Small ribosomal subunit protein bS20, here from Myxococcia, is a helical protein that binds ribosomal RNA; the sequence shown may be only one domain of it. The binder is a nanobody, numbered sequentially along its chain.

Target sequence: MANHKSALKRNRQNIKRREANRVLRSGMRTQLKKAREEIQKGGADWKEGEVKAAVRSLAAMAQKGILKRTTASRRISRLMKAANAS

Starting nanobody: QVQLVESGGGLVQSGDSLRLSCTASGRISDFFGMGWYRQAPGKRRELVADIILGGFTHYADSVKGRFTISRDNTKDTVYLQMNSLKPEDTAVYYCNAESLDDDDSYWGKGTQVTVSS

The site lies mostly on target helices and is rich in positive charge: Arg25, Arg29, Lys33, Arg36, Arg74, Arg75, Arg78 and Lys81. Greasy patches sit between the charges, at Leu32, Ile39, Leu79, Ala82 and Ala85, and a loop adds Leu67 and Lys68. The nanobody meets it with three loops, CDR1 to CDR3.

Nothing here is measured: the structures are computed, and every effect described rests on how a structure prediction model scores the interface. Each trial alters the template, meaning the best design so far.

### Trial 1: positions 32, 56 and 101

Is p.Phe32Trp + p.Phe56Tyr + p.Asp101Arg likely to make the binder stickier toward the target?

No, it is predicted to be less sticky. In CDR1, Trp32 keeps Phe32's packing on target Arg75 and adds Arg78. In CDR2, Tyr56 keeps Ala82 and adds Ile39. In CDR3, Asp101 had a salt bridge with target Arg29; Arg101 only grazes Arg25 and Arg29, probably because like charges repel. Backbone hydrogen bonds from binder residues 99, 100 and 102 to Arg75 also vanish. The three swaps aren't separated, and the template stays as it was.

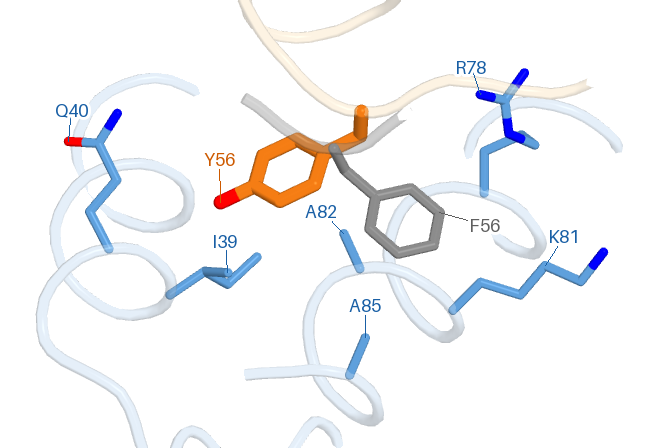
p.Phe56Tyr near target Ile39, Lys81 and Ala82, with the old side chain gray, the new one orange and the target blue. The close-ups each come from a single predicted structure, whose polar contacts are dashed; only those that persist from model to model count as bonds in the text.

### Trial 2: position 98

Can I order p.Glu98Met without worrying about losing binding?

No, predicted binding drops a long way. Glu98, in CDR3, forms salt bridges with target Arg74 and Arg75. With Met98 the model no longer settles on a placement for the binder, so there are no new contacts to read. A likely reason is that methionine has no charge to offer two arginines. The template keeps Glu98.

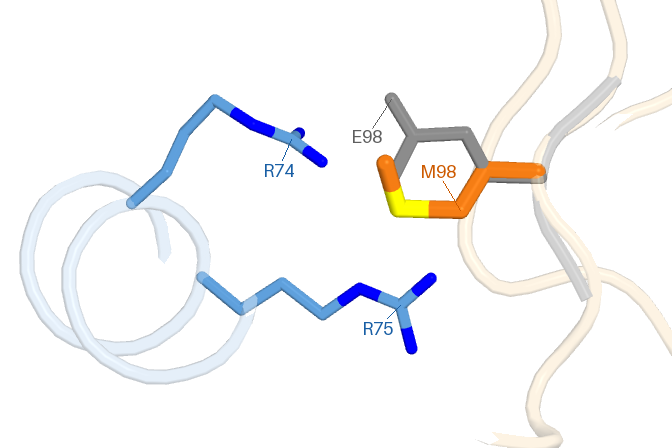
p.Glu98Met beside target Arg74 and Arg75, with the variant laid onto the earlier pose.

### Trial 3: position 103

quick q: does p.Asp103Pro make the binder bind the target better?

No, it is predicted to bind worse. The Asp103 side chain, in CDR3, hydrogen-bonds to target Thr71 and to the backbone of Lys68, and packs on Leu67 and Lys68. Pro103 only brushes Arg25, Ile66 and Leu67, and the neighboring Asp102 loses its backbone hydrogen bond to Arg75. Proline's side chain cannot hydrogen-bond, which probably contributes. Asp103 stays in the template.

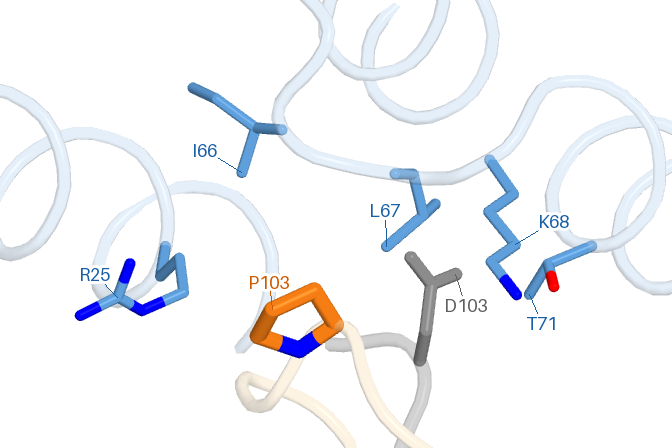
p.Asp103Pro near target Leu67, Lys68 and Thr71.

### Trial 4: position 98

I was wondering whether you might tell me if the p.Glu98Gln change makes this binder a weaker binder of the target.

Yes, a far weaker binder, by prediction. Glutamine is nearly the same size as glutamate and still polar, but it is neutral. The salt bridges with target Arg74 and Arg75 go, and the model finds no placement it trusts. That suggests the negative charge matters here, beyond size or polarity. The template is unchanged.

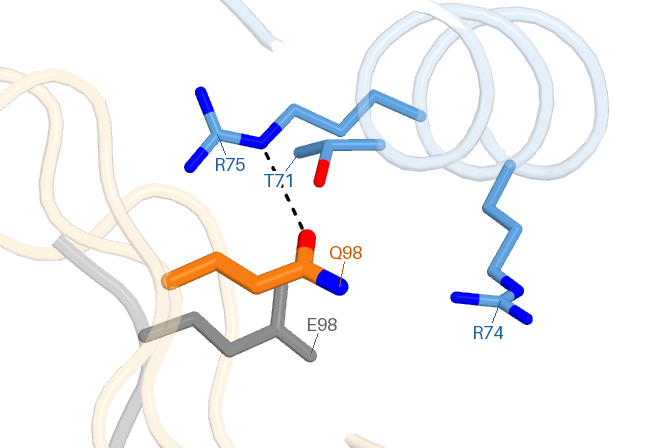
p.Glu98Gln near target Thr71, Arg74 and Arg75.

### Trial 5: positions 32, 53 and 54

Is p.Phe32Ile + p.Leu53Trp + p.Gly54Asp likely to make the binder stickier toward the target?

No, it is likely to be much less sticky. In the template, Phe32 packs on target Arg75, Leu53 packs on Arg36, and Gly54 sits at the edge near Gln40. With all three swaps the predicted placement is unreliable, so the contacts can't show which one does the damage. None of them joins the template.

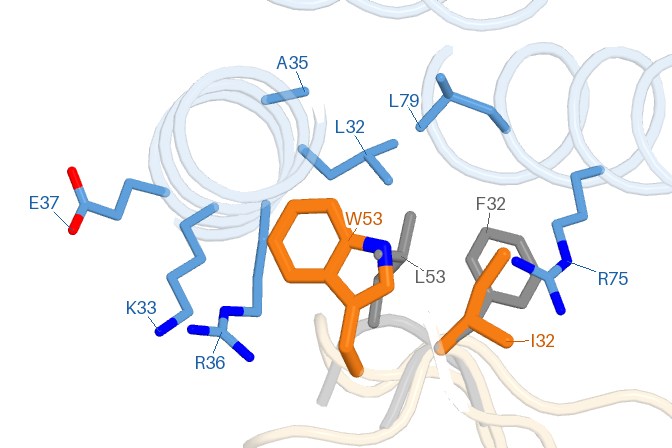
p.Phe32Ile and p.Leu53Trp near target Leu32, Arg36 and Arg75, with the variant laid onto the earlier pose.

### Trial 6: positions 30, 98 and 102

Can I order p.Asp30Asn + p.Glu98Tyr + p.Asp102Asn without worrying about losing binding?

No, binding is predicted to fall sharply. Asp30 pairs with target Lys33, and Glu98 with Arg74 and Arg75, while Asp102 uses its backbone to reach Arg75. The variant has no dependable placement. Removing acidic side chains from a basic site is a plausible cause, though the trial can't divide the blame. The template stands.

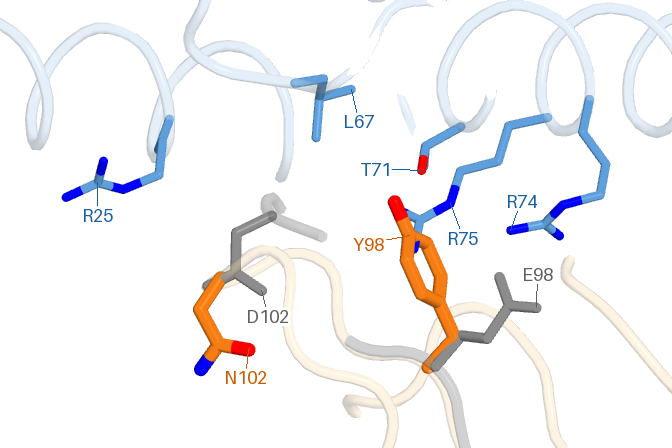
p.Glu98Tyr and p.Asp102Asn near target Arg74 and Arg75, with the variant laid onto the earlier pose.

### Trial 7: positions 102 and 103

quick q: does p.Asp102Gly + p.Asp103Ser make the binder bind the target better?

No, predicted binding is far worse. Asp102 gives target Arg75 a backbone hydrogen bond, and Asp103 holds Leu67, Lys68 and Thr71. The model loses its grip on the pose, so neither swap can be singled out. Glycine makes a loop more flexible, which may play a part. Both aspartates stay.

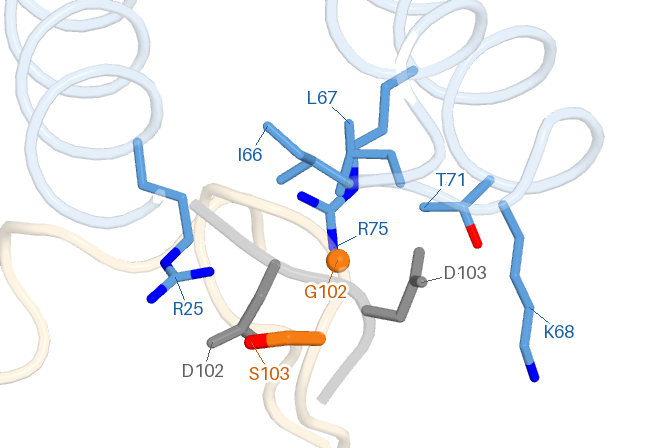
p.Asp102Gly and p.Asp103Ser near target Lys68, Thr71 and Arg75, with the variant laid onto the earlier pose.

### Trial 8: position 50

I was wondering whether you might tell me if the p.Asp50Gln change makes this binder a weaker binder of the target.

Not weaker; stronger, in fact, by prediction. Asp50, in CDR2, has a salt bridge with target Arg78, and Gln50 replaces it with a hydrogen bond to the same arginine. Phe32 also gains packing on Leu79. Glutamine's longer side chain may suit this spot, even without the charge. Gln50 enters the template.

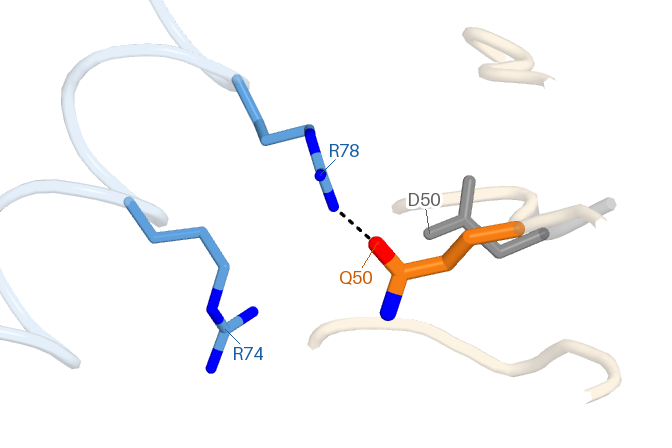
p.Asp50Gln beside target Arg74 and Arg78.

### Trial 9: positions 50 and 56

Is p.Gln50Glu + p.Phe56Tyr likely to make the binder stickier toward the target?

Yes, it is predicted to be stickier. Glu50 packs on target Arg78 and forms a salt bridge with it, where Gln50 had a hydrogen bond. Tyr56 packs on Lys81, Ala82 and Ala85, just as Phe56 did. His58 loses its packing on Arg78. Glutamate probably helps by combining length with charge, but the two swaps aren't tested apart. Both are carried forward.

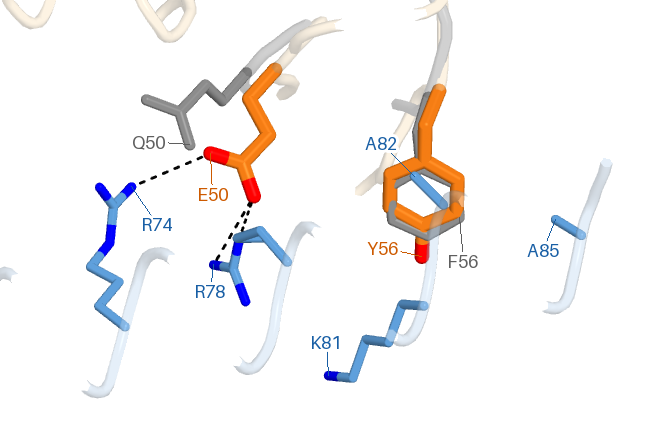
p.Gln50Glu and p.Phe56Tyr near target Arg78, Lys81 and Ala82.

### Trial 10: positions 30, 32 and 102

Can I order p.Asp30Thr + p.Phe32Leu + p.Asp102Gln without worrying about losing binding?

No, predicted binding drops. Leu32 keeps Phe32's packing on target Arg75, Arg78 and Leu79, and Gln102 keeps the backbone hydrogen bond to Arg75. Asp30, which pairs with Arg29 in this template, becomes a threonine with only a backbone hydrogen bond to Arg36. The binder also shifts: Glu50 gains Lys81, but Leu53 loses Leu32 and Tyr56 loses Ala82. The missing charge at 30 is the likeliest cost, though it isn't isolated. The template stays put.

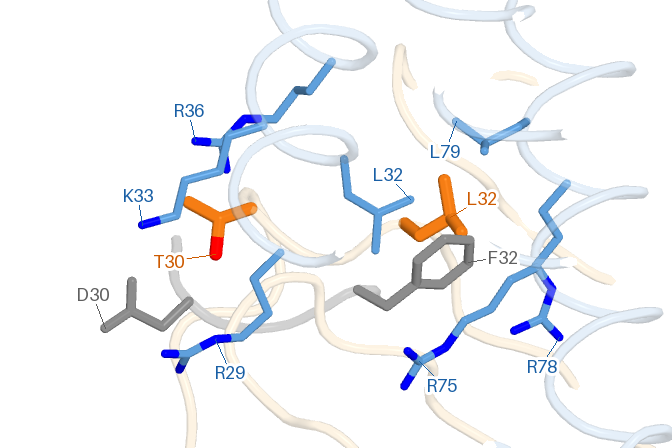
p.Asp30Thr and p.Phe32Leu near target Arg29, Arg36, Arg75 and Leu79.

### Trial 11: positions 50 and 52

quick q: does p.Glu50Gln + p.Ile52Gln make the binder bind the target better?

No, it is predicted to bind far worse. Both template residues work on target Arg78, Glu50 by salt bridge and packing, Ile52 by packing alone. The double variant gets no trustworthy placement. Gln50 was acceptable in an earlier template, so polar Gln52 in place of greasy isoleucine is the likelier problem, though this remains unproven. Glu50 and Ile52 stay.

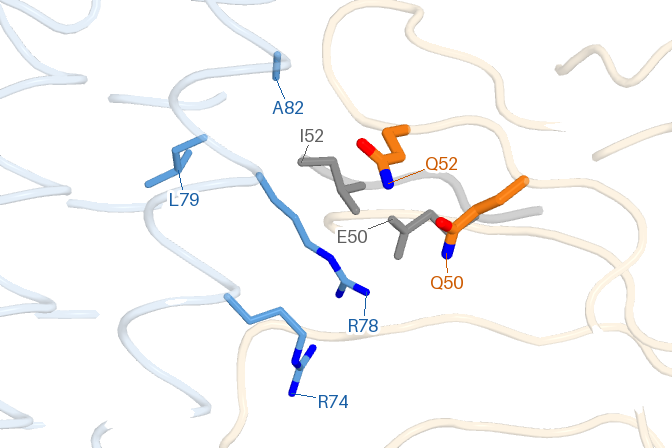
p.Glu50Gln and p.Ile52Gln near target Arg74, Arg78 and Ala82.

### Trial 12: positions 53 and 100

I was wondering whether you might tell me if the p.Leu53Val + p.Leu100Tyr change makes this binder a weaker binder of the target.

Yes, a much weaker binder, by prediction. Val53 keeps target Arg36 and gains Ile39 but loses Leu32. In CDR3, Tyr100 still packs on Arg29, Leu32 and Lys33 and adds packing and a hydrogen bond at Arg36, yet the backbone hydrogen bond to Arg75 is gone. Tyrosine's bulk may be a poor fit, but these contacts don't fully explain so large a drop. Both leucines remain.

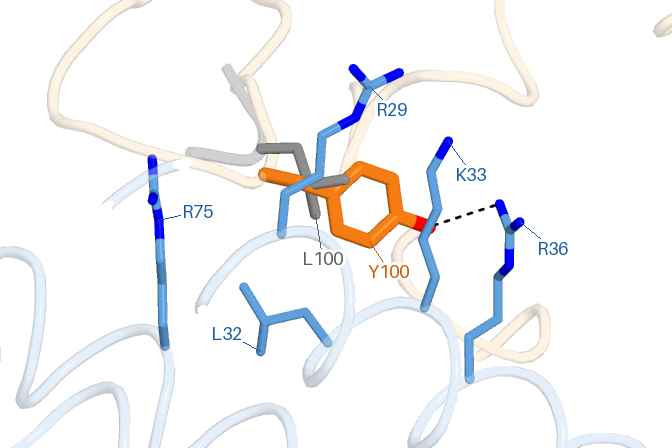
p.Leu100Tyr near target Arg29, Leu32, Arg36 and Arg75.

### Trial 13: position 103

Is p.Asp103Ser likely to make the binder stickier toward the target?

No, stickiness is predicted to stay about the same. Ser103 keeps the side-chain hydrogen bond to the backbone of target Lys68 and the packing on Lys68 and Thr71. It gives up packing on Leu67 and the hydrogen bond to Thr71. A small polar side chain is apparently enough here. With no gain, the template keeps Asp103.

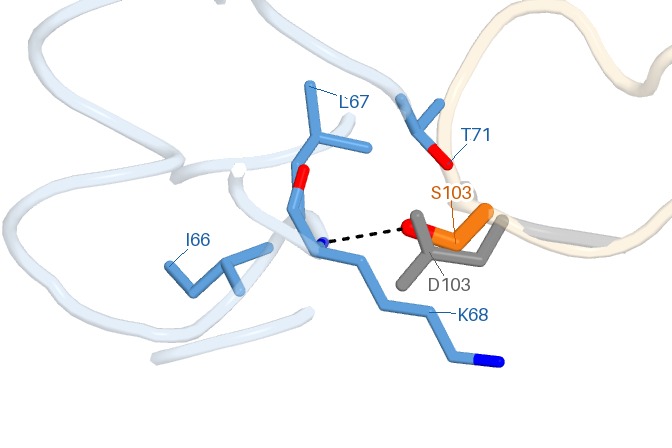
p.Asp103Ser near target Leu67, Lys68 and Thr71.

### Trial 14: position 98

Can I order p.Glu98Ser without worrying about losing binding?

No, binding is predicted to drop heavily. Glu98's salt bridges with target Arg74 and Arg75 disappear, and Ser98 merely comes near Arg78. The binder shifts: Phe32 and Ile52 gain packing on Ala82, while Phe32 loses Arg75 and Leu53 loses Leu32. Serine is short and uncharged, so it probably can't do glutamate's job. The template is unchanged.

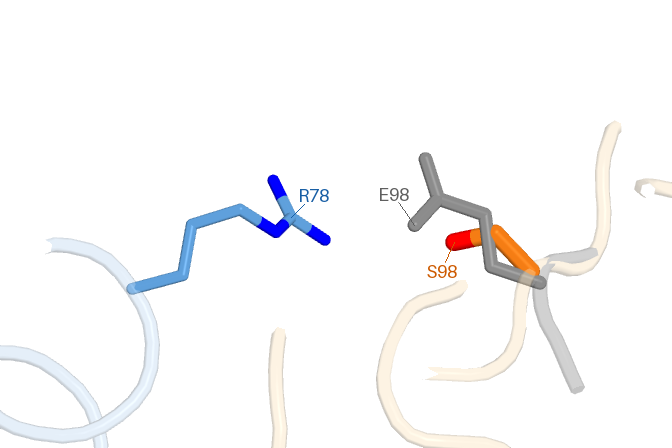
p.Glu98Ser near target Arg78, with the old binder laid onto the new pose.

### Trial 15: positions 102, 103 and 105

quick q: does p.Asp102Thr + p.Asp103Ser + p.Ser105Asp make the binder bind the target better?

Yes, predicted binding goes up. Thr102 keeps the backbone hydrogen bond to target Arg75, and Ser103 keeps its hold on Lys68 and Thr71. Residue 105 has no steady target contact before or after. The contacts therefore don't explain the gain. Ser103 alone was neutral, so Thr102, Asp105 or the combination may be responsible. All three swaps enter the template.

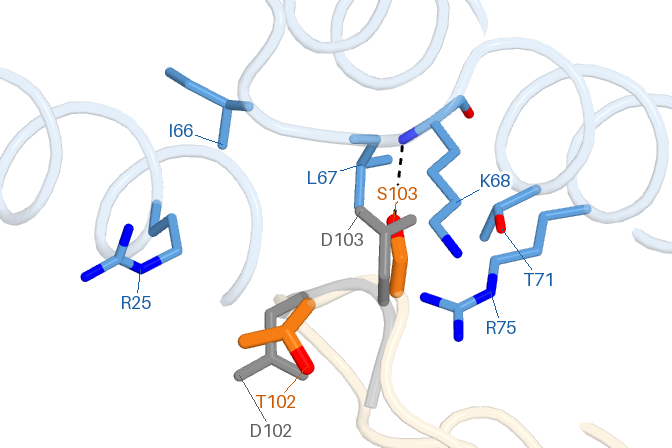
p.Asp102Thr and p.Asp103Ser near target Lys68, Thr71 and Arg75.

### Trial 16: position 100

I was wondering whether you might tell me if the p.Leu100Trp change makes this binder a weaker binder of the target.

Yes, a far weaker binder, by prediction. Leu100 packs on target Arg29, Leu32 and Lys33, with a backbone hydrogen bond to Arg75. Trp100 packs on Leu32 and Arg36 only, and that hydrogen bond is lost. The binder shifts, costing Asp30 its salt bridge with Lys33 and Glu50 its salt bridge with Arg74. Tryptophan is probably too large for this spot. Leu100 stays.

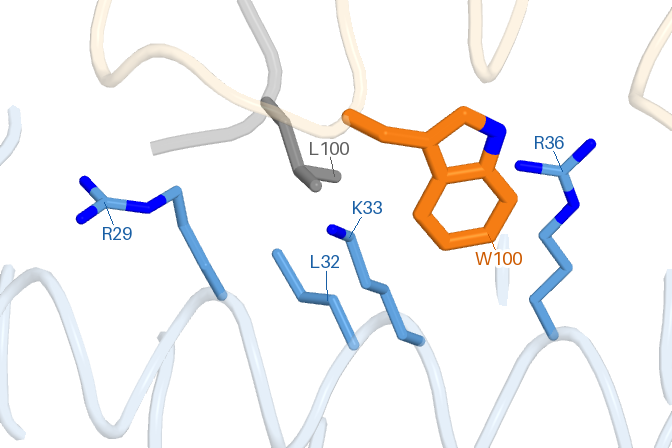
p.Leu100Trp near target Arg29, Leu32, Lys33 and Arg36.

### Trial 17: positions 53, 54 and 98

Is p.Leu53Trp + p.Gly54Glu + p.Glu98Thr likely to make the binder stickier toward the target?

No, it is likely to be far less sticky. Leu53 packs on target Leu32 and Arg36, Gly54 lies close to Arg36, Ile39 and Gln40, and Glu98 now pairs with Arg74, Arg75 and Arg78. The variant has no reliable placement. Losing the charge at 98 could account for much of this, given the single swaps there, but the other two may add to it. The template holds.

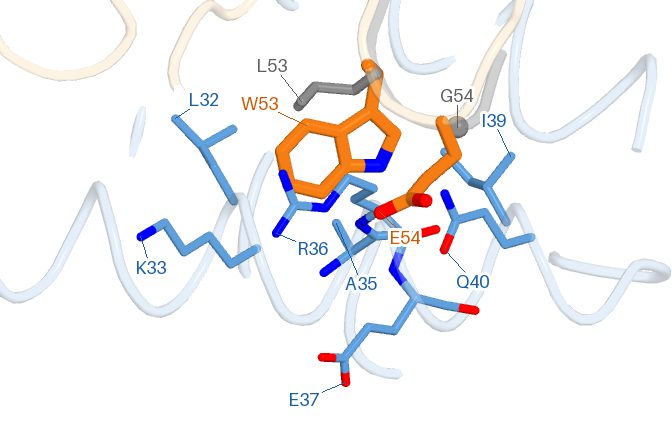
p.Leu53Trp and p.Gly54Glu near target Leu32, Arg36 and Ile39, with the variant laid onto the earlier pose.

### Trial 18: position 103

Can I order p.Ser103Pro without worrying about losing binding?

No, predicted binding falls steeply. Ser103's hydrogen bond to the backbone of target Lys68 goes, along with its packing on Lys68 and Thr71; Pro103 packs on Leu67 alone. Elsewhere, Glu98 loses Arg75, Leu100 loses its backbone hydrogen bond to Arg75, and Leu53 loses Leu32. Proline's lack of a hydrogen-bonding side chain probably matters here. Ser103 stays.

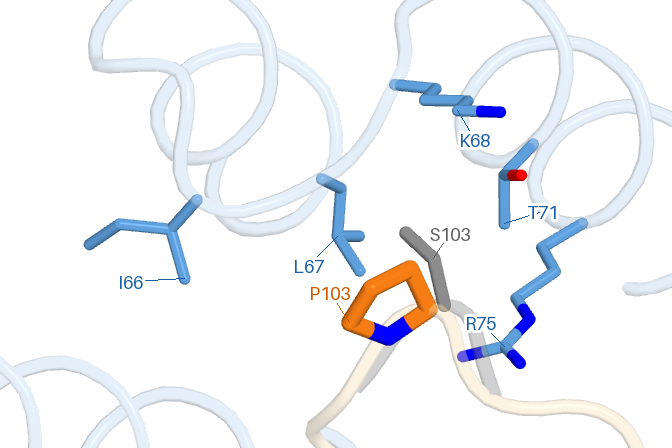
p.Ser103Pro near target Leu67, Lys68, Thr71 and Arg75.

### The final design

The best design is the template from trial 15, predicted to bind far better than the start. It carries p.Asp50Glu, p.Phe56Tyr, p.Asp102Thr, p.Asp103Ser and p.Ser105Asp.

Final nanobody: QVQLVESGGGLVQSGDSLRLSCTASGRISDFFGMGWYRQAPGKRRELVAEIILGGYTHYADSVKGRFTISRDNTKDTVYLQMNSLKPEDTAVYYCNAESLDTSDDYWGKGTQVTVSS

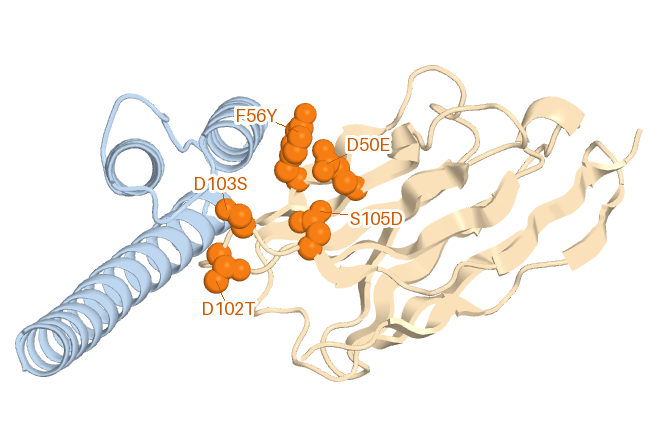
The final complex, with the target pale blue, the binder pale orange and the changed side chains as orange spheres.

### What this target wants from a binder

The predictions favor negative charge placed against the target's arginines. Glu98 is the firmest case: methionine, glutamine and serine each fail there alone, so keep glutamate facing Arg74, Arg75 and Arg78. At position 50, a longer side chain than aspartate is favored, and glutamate looks best, though it arrived together with Tyr56. Acids at 30 and 101 also look worth keeping, but they were only changed in groups.

Between the charges, the site favors greasy side chains of the right size. Leu100 should stay: tryptophan alone is far worse, and tyrosine fails alongside Val53. Ile52 and Leu53 are best left alone, with less certainty, since they were never changed singly. An aromatic residue at 56 packs well on Lys81, Ala82 and Ala85.

Position 103 needs a small side chain that can hydrogen-bond to the backbone of Lys68. Aspartate and serine both serve, and proline fails in two templates. Position 102 works through its backbone; threonine is part of a winning set, while glycine is part of a losing one. Above all, avoid neutral swaps at 98, bulky rings at 100 and proline at 103.